The target is a bacterial DUF6265 domain-containing protein.

Target sequence: MKSIFILLFCFSISCNAQNTLKLAKGEESPKATLEDVSWISGHWKGEAFGGIAEEIWSPPLGDSMMFVFKLVADGKVQFYEIGHIQQTERTLILQLKHFHGSLKGWEEKDDTVDFKLVKIEDNRAYFEGFTVEKISANEINMYVVIGHEDGTSEEAKFNYKRVE

Starting binder sequence: MLTPEEVRRFARSPRAEEVISEVGGDLDELRGLSPRAFIYFMYLAARYVEDRDPEIARRLRRFADAARRALR

Predicted complex (target, then binder):
């Protein structure tokens, strides 16, 4: 009796989202406050996508840390993001919308892109598919998950330095 | 392998317009993006629409994957 042993190469998850997480089905966001993420506050710039990414985050006020983002390439703004991390009764949620360089929006008027909180660590805040990592007082990384057609994923990385 | 010019040309084609029209935004502004920014937009758009229209999300990712390979 001859058995053919087919070595199944599982495509390793190692080439995909190494720094981003999802909530498991039925899992709730952990308890957290805006003070847990207040270190994100500031003016940040870094290279991305052949251009310069720039972000400005307000400190906590009114149960919100608001932010704006732009990508500049080829001498012009490619797009903006406007959003916030909002303090709910128990936890945090990151919400944003995208805008053209003309400030015309492209999500529907009443829609947002939402990132529920997954986990807080000393130097990392994990929202679903979006992680902020503290390197130092003047350097952070942001990781955004990119999903491929075949179900694999990878990450866009923004290495930011604080603007003085 | 696609060149940056070929990516830009596809973004302006009727085929891309058909897929993108389901997402929203302004097509003329999208056509003005750098090739890398346009690819990133396709992934963002796919994420935005995937719950309501998984087929459109899949088509956006297919295009973005092909274009990204061309720019590597």
């Amino acid at each position: 009796m001859k058995s053919i042993f087919i070595l199944l190469f599982c495509f390793s998850i190692s080439c995909n989202a190494q720094n981003t997480l999802k909530l498991a089905k039925g899992e709730e966001s952990p308890k957290a406050t805006l003070e847990d993420v207040s270190w994100i506050s500031g003016h940040w710039k870094g290279e991305a996508f052949g251009g310069i990414a720039e972000e400005i985050w307000s400190p906590p006020l009114g149960d919100s840390m608001m932010f704006v983002f732009k990508l500049v390439a080829d001498g012009k703004v490619q797009f903006y993001e406007i959003g916030h991390i909002q303090q709910t009764e128990r936890t945090l949620i990151l919400q944003l919308k995208h805008f053209h360089g003309s400030l015309k929006g492209w999500e529907e008027k009443d829609d947002t892109v939402d990132f529920k909180l997954v986990k807080i660590e000393d130097n990392r805040a994990y929202f679903e598919g979006f992680t902020v990592e503290k390197i130092s007082a003047n350097e952070i990384n942001m990781y955004v998950v990119i999903g491929h057609e075949d179900g694999t994923s990878e990450e866009a990385k923004f290495n930011y330095k604080r603007v003085e | 392998m696609l060149t940056p010019e070929e990516v830009r040309r596809f973004a302006r084609s009727p085929r891309a317009e058909e897929v993108i029209s389901e997402v929203g935004g302004d097509l003329d502004e999208l056509r003005g993006l750098s090739p890398r920014a346009f690819i990133y937009f396709m992934y963002l758009a796919a994420r935005y629409v995937e719950d309501r229209d998984p087929e459109i999300a899949r088509r956006l990712r297919r295009f973005a994957d092909a274009a990204r390979r061309a720019l590597r």

All structures here are computed rather than measured, as is every verdict on whether an edit helps, harms or preserves binding.

What does Y40L, in helix 4, do to the starting binder, our first template? It is predicted to be neutral. Leucine keeps the tyrosine's contacts with target F49 and F79 but no longer reaches F158, and binder L44 loses touch with target H98. A smaller hydrophobic side chain seems adequate for this aromatic patch, but offers no gain, so Y40 stays.

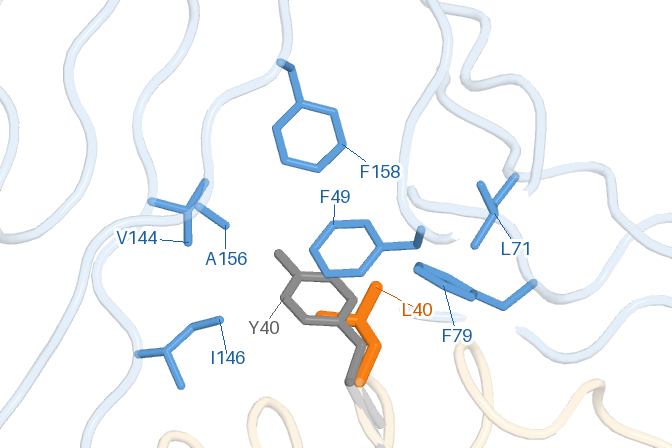
Y40L beside target F49, F79 and F158, with the old side chain gray, the new one orange and target residues blue. Only one of the repeated predictions is pictured each time, with dashes for its possible hydrogen bonds; some don't hold up in repeat predictions, and the text doesn't count them.

How does R62M, in helix 5, fare? Predicted binding is about the same. Methionine still rests against target E149 but cannot form the arginine's salt bridge, which suggests that this charge pair is dispensable. The template keeps R62.

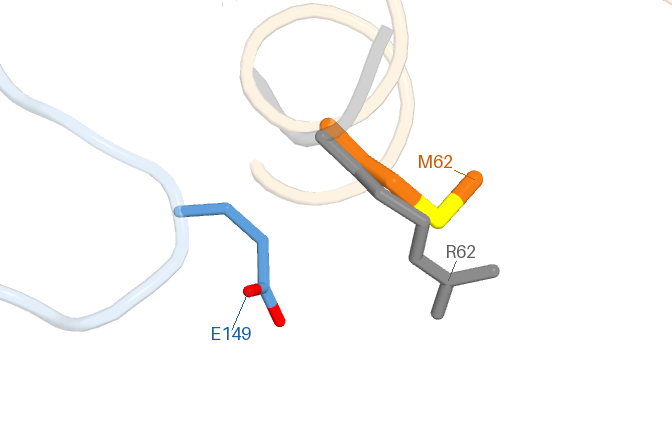
R62M next to target E149.

What follows from two loop edits, D26L and L33E? The variant is predicted to bind far worse and is dropped. In the template, D26 forms a salt bridge with target K104 and a backbone hydrogen bond to target H100, while L33 lies against target Q78. The variant cannot be placed reliably on the target, so its contacts are unknown. Removing one charge or introducing the other could be responsible.

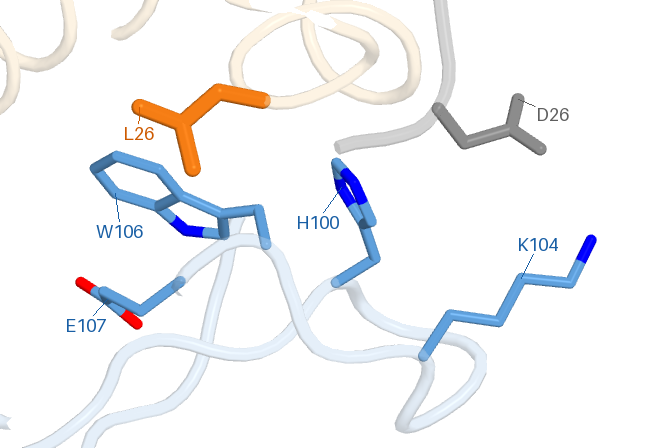
D26L near target H100, K104 and W106, with the variant laid onto the template's pose.

What about L44A in helix 4 together with R68K in helix 5? The pair is predicted to strengthen binding and enters the template. Leucine lay against target F79, H98 and W106, whereas alanine only grazes the last two. Lysine preserves the salt bridge to target E154. Elsewhere, binder Y40 gains hydrogen bonds to target E81 and H98, and binder E29 gains a salt bridge to target K104. A smaller residue at 44 may let Y40 settle among polar partners, though neither edit is tested alone.

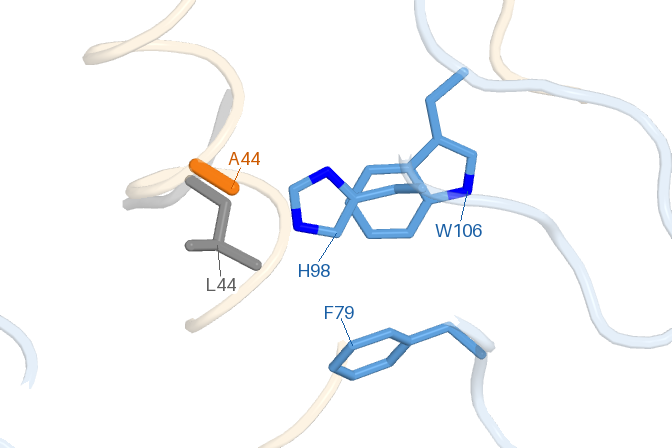
L44A among target F79, H98 and W106.

How does the neighboring helix 4 position respond to A45Q? This edit is favored by the calculation and is carried forward. Alanine had no lasting contact with the target, while glutamine reaches target W106. Binder R47 also gains a hydrogen bond to the backbone of target D114, and binder Y48 meets target V113. The longer side chain plausibly helps seat this stretch of helix.

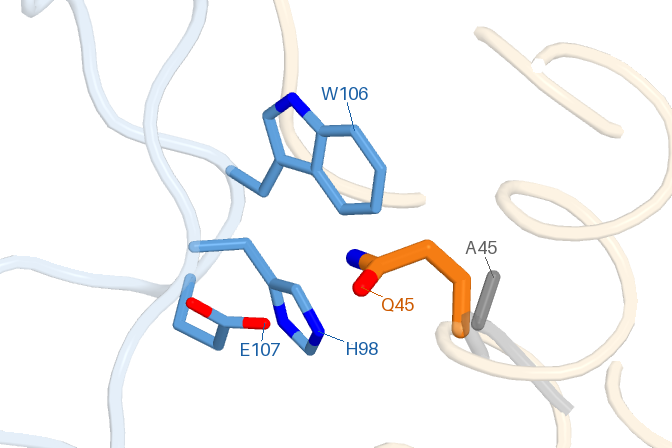
A45Q with target H98, W106 and E107.

What happens with V23N in helix 2 and E29K in helix 3? They are predicted to weaken binding greatly, and neither is kept. Position 23 has no persistent partner in either template or variant. E29, however, touched target H100, hydrogen-bonded to S102 and paired with K104, and lysine does none of this. Binder D26 also loses contacts with target H100 and K104, and binder R8 loses its salt bridge to target D74. Placing a positive charge near target K104 is a likely cause, although V23N may contribute.

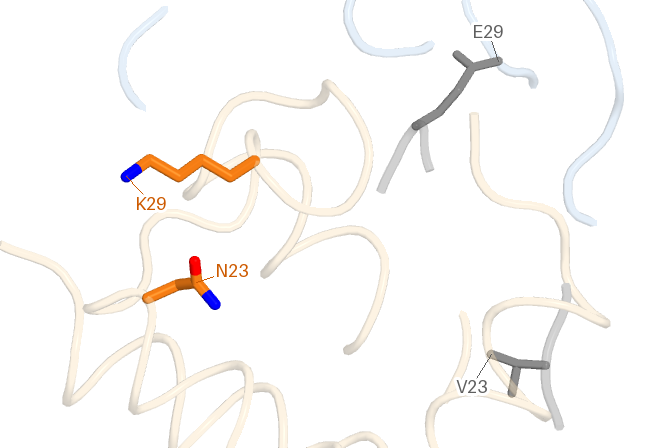
E29K and V23N, with the old binder laid onto the new pose and no target residue close enough to draw.

Does Y43F, in helix 4, make a difference? The calculation finds little to choose between the two residues. Phenylalanine keeps the contact with target I146 but, lacking the hydroxyl, gives up a hydrogen bond to target H148. The ring appears to be the useful part. Y43 remains in the template.

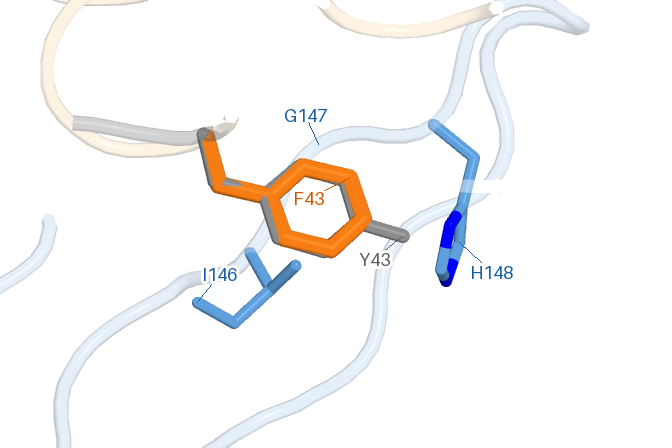
Y43F beside target I146, G147 and H148.

What comes of reversing a charge in helix 2 with R15E? The edit is predicted to be beneficial, and this variant becomes the template. Neither arginine nor glutamate engages the target consistently, so the contacts do not explain the gain.

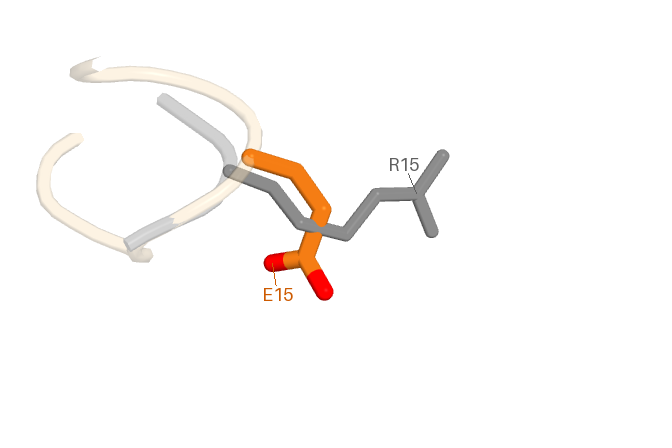
R15E, with no target residue near enough to draw.

And T3D, in the loop at the binder's N-terminus? It is predicted to be neutral and is not adopted. The position has no regular partner on the target before or after the edit.

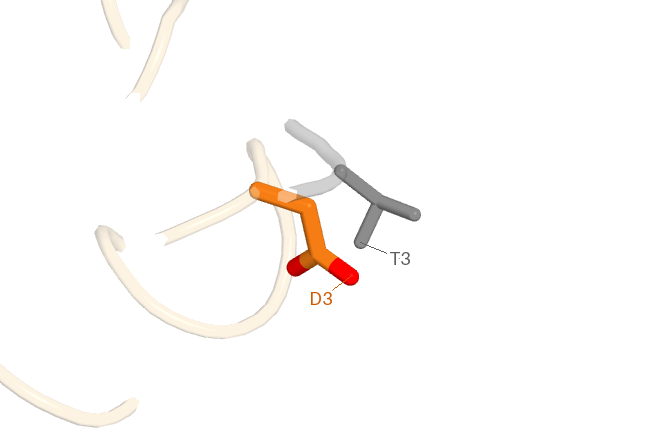
T3D, with no target residue in drawing range.

What is the effect of R72Q, at the binder's C-terminus? Predicted binding hardly changes. Neither side chain holds on to the target, so removing the charge costs no interaction, and R72 stays.

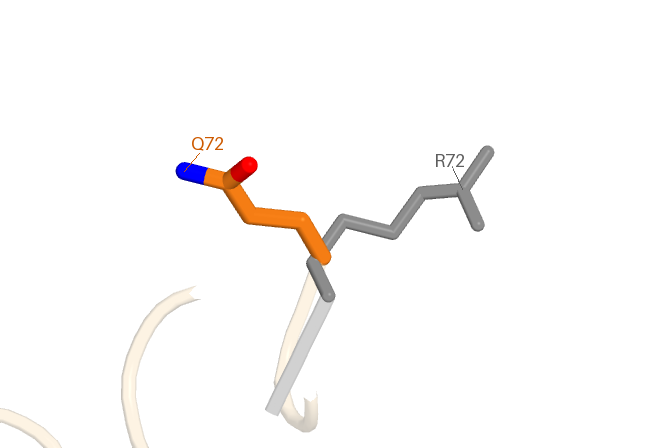
R72Q, with no target residue close enough to show.

How do L30V in helix 3 and R36G in helix 4 perform together? The variant is predicted to bind about as well as the template, which is retained. Both edits shorten a side chain, leaving only glancing contact between position 30 and target H100, and between position 36 and target F49. Binder S34 and A37 gain contacts with target Q78 and F79, respectively, while binder G32 loses its hydrogen bond to target K76 and binder Y48 leaves target V113. These gains and losses may offset each other.

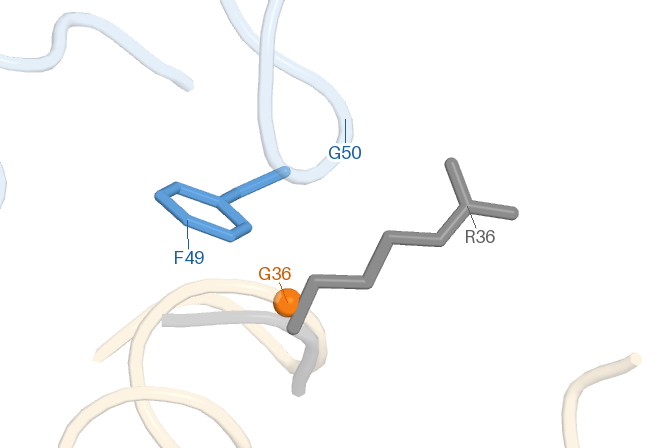
R36G, from the paired variant, near target F49 and G50.

What if helix 3 receives E29L and G32D? The combination is predicted to be deleterious and is set aside. Leucine lies against target H100 and K104 but cannot make the glutamate's hydrogen bond to S102. Aspartate at 32 keeps the backbone hydrogen bond to target K76. In the nearby binder loop, G25 loses its backbone hydrogen bond with target W106, and D26 loses contacts with target H100 and K104. E29 may help position that loop, but the two edits cannot be separated here.

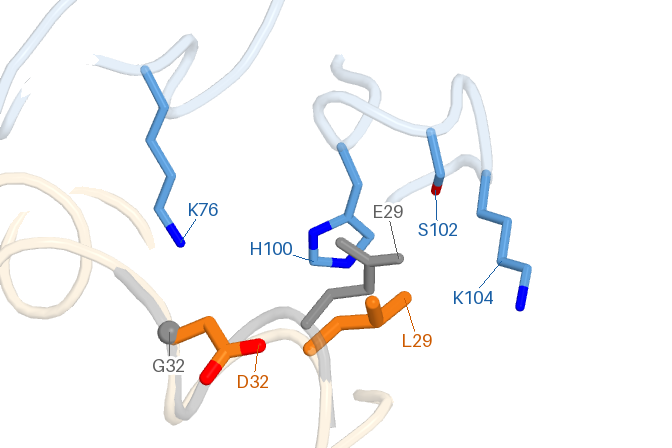
E29L and G32D with target K76, H100, S102 and K104.

How does the binder take two tryptophans, G25W in that loop and R36W in helix 4? This variant is strongly disfavored by the calculation, and the template stands. Tryptophan at 36 meets target F49 as arginine did. At 25, the backbone hydrogen bond with target W106 disappears and nothing replaces it. Binder D26 loses contacts with target H100 and K104, and binder L30 also leaves H100. Because the losses cluster around the loop, G25W is the likelier cause: glycine allows close approaches and backbone shapes that tryptophan does not.

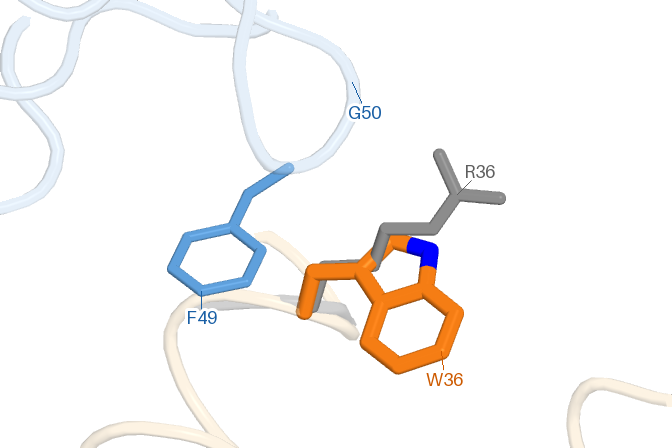
R36W beside target F49 and G50.

What does R36G do by itself? It is predicted to leave binding much as it was, and is not carried forward. Contact with target F49 becomes marginal, while binder A37 reaches target F79 and binder E29 forms a salt bridge with target K104. The long arginine side chain seems to be optional.

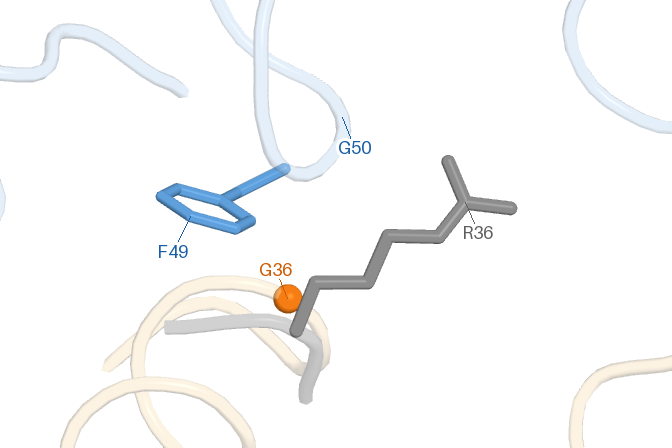
R36G alone, near target F49 and G50.

What results from Q45L in helix 4? Predicted binding is far weaker, so Q45 stays. Leucine still touches target W106, yet binder G25 loses its backbone hydrogen bond with that residue. Binder D26 no longer rests against target K104, and binder Y40 loses its hydrogen bond to target H98. Merely reaching W106 is apparently not enough. The branched, nonpolar leucine may disturb surrounding hydrogen bonds that glutamine accommodates.

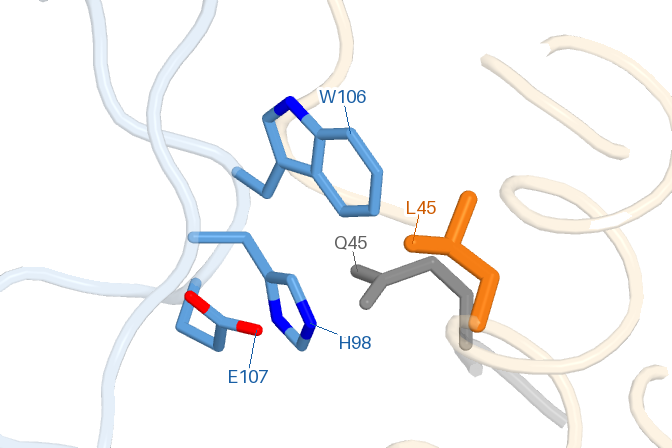
Q45L with target H98, W106 and E107.

What if Q45L is combined with K68R in helix 5? This variant, too, is predicted to bind far worse than the template and is discarded. Arginine maintains the salt bridge to target E154, but leucine now has no stable target contact, and the same interactions of binder G25, D26 and Y40 are lost. Since Q45L alone causes a large drop, it probably accounts for this one.

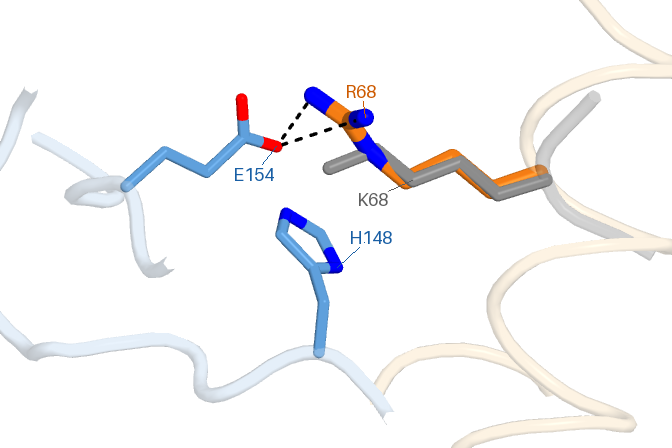
K68R near target H148 and E154.

How does L2R, in the N-terminal loop, fare alongside L30V in helix 3? Together they are predicted to strengthen binding, and both join the template. Position 2 has no lasting target contact with either side chain, and valine only brushes target H100, where leucine made fuller contact. Binder E29 gains its salt bridge to target K104, while binder Y48 loses touch with target V113. These shifts do not clearly explain the gain, and neither edit can be credited alone.

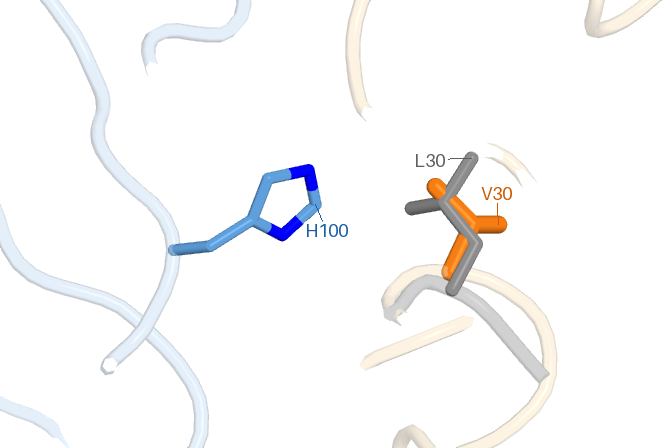
L30V next to target H100.

This last variant is the best design overall. It carries L2R, R15E, L30V, L44A, A45Q and R68K, and is predicted to bind far better than the starting binder, with a confidently modelled interface.

Final binder sequence: MRTPEEVRRFARSPEAEEVISEVGGDLDEVRGLSPRAFIYFMYAQARYVEDRDPEIARRLRRFADAAKRALR

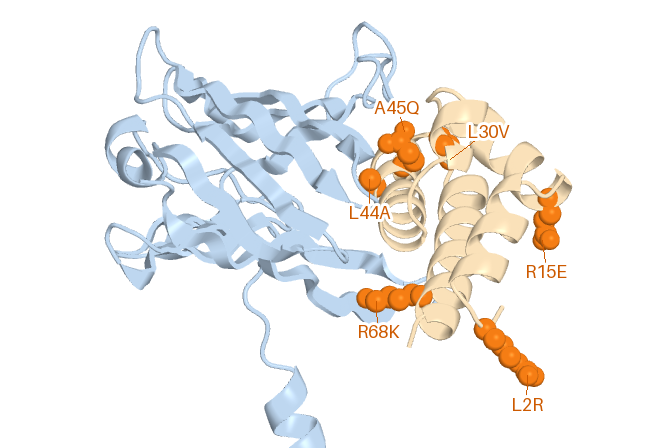
The final complex, with the target pale blue, the binder pale orange and side chains that differ from the start as orange spheres.

Against this target, the predictions favor a helix 4 that brings aromatic rings to a largely aromatic surface: binder Y40 against target F49, F79 and W106, binder F41 against W106, and tyrosine or phenylalanine at 43 against target I146. They favor glutamine at 45, and a small alanine at 44, at least when paired with lysine at 68. Binder R47 and Y48 add hydrogen bonds, and R58, R61 and D65 engage target residues 147 to 149, though none of these is varied. Either lysine or arginine at 68 can pair with target E154, while binder positions 36 and 62 tolerate change.

The predictions also favor keeping binder G25, D26, E29 and L33, which offer a compact glycine to target W106, acidic side chains to the region of target H100, S102 and K104, and a nonpolar contact to target Q78. That evidence comes from paired edits, so the individual contributions are uncertain. The changes to avoid are leucine at 45 and, more tentatively, bulk at 25, loss of the acids at 26 and 29, and a negative charge at 33.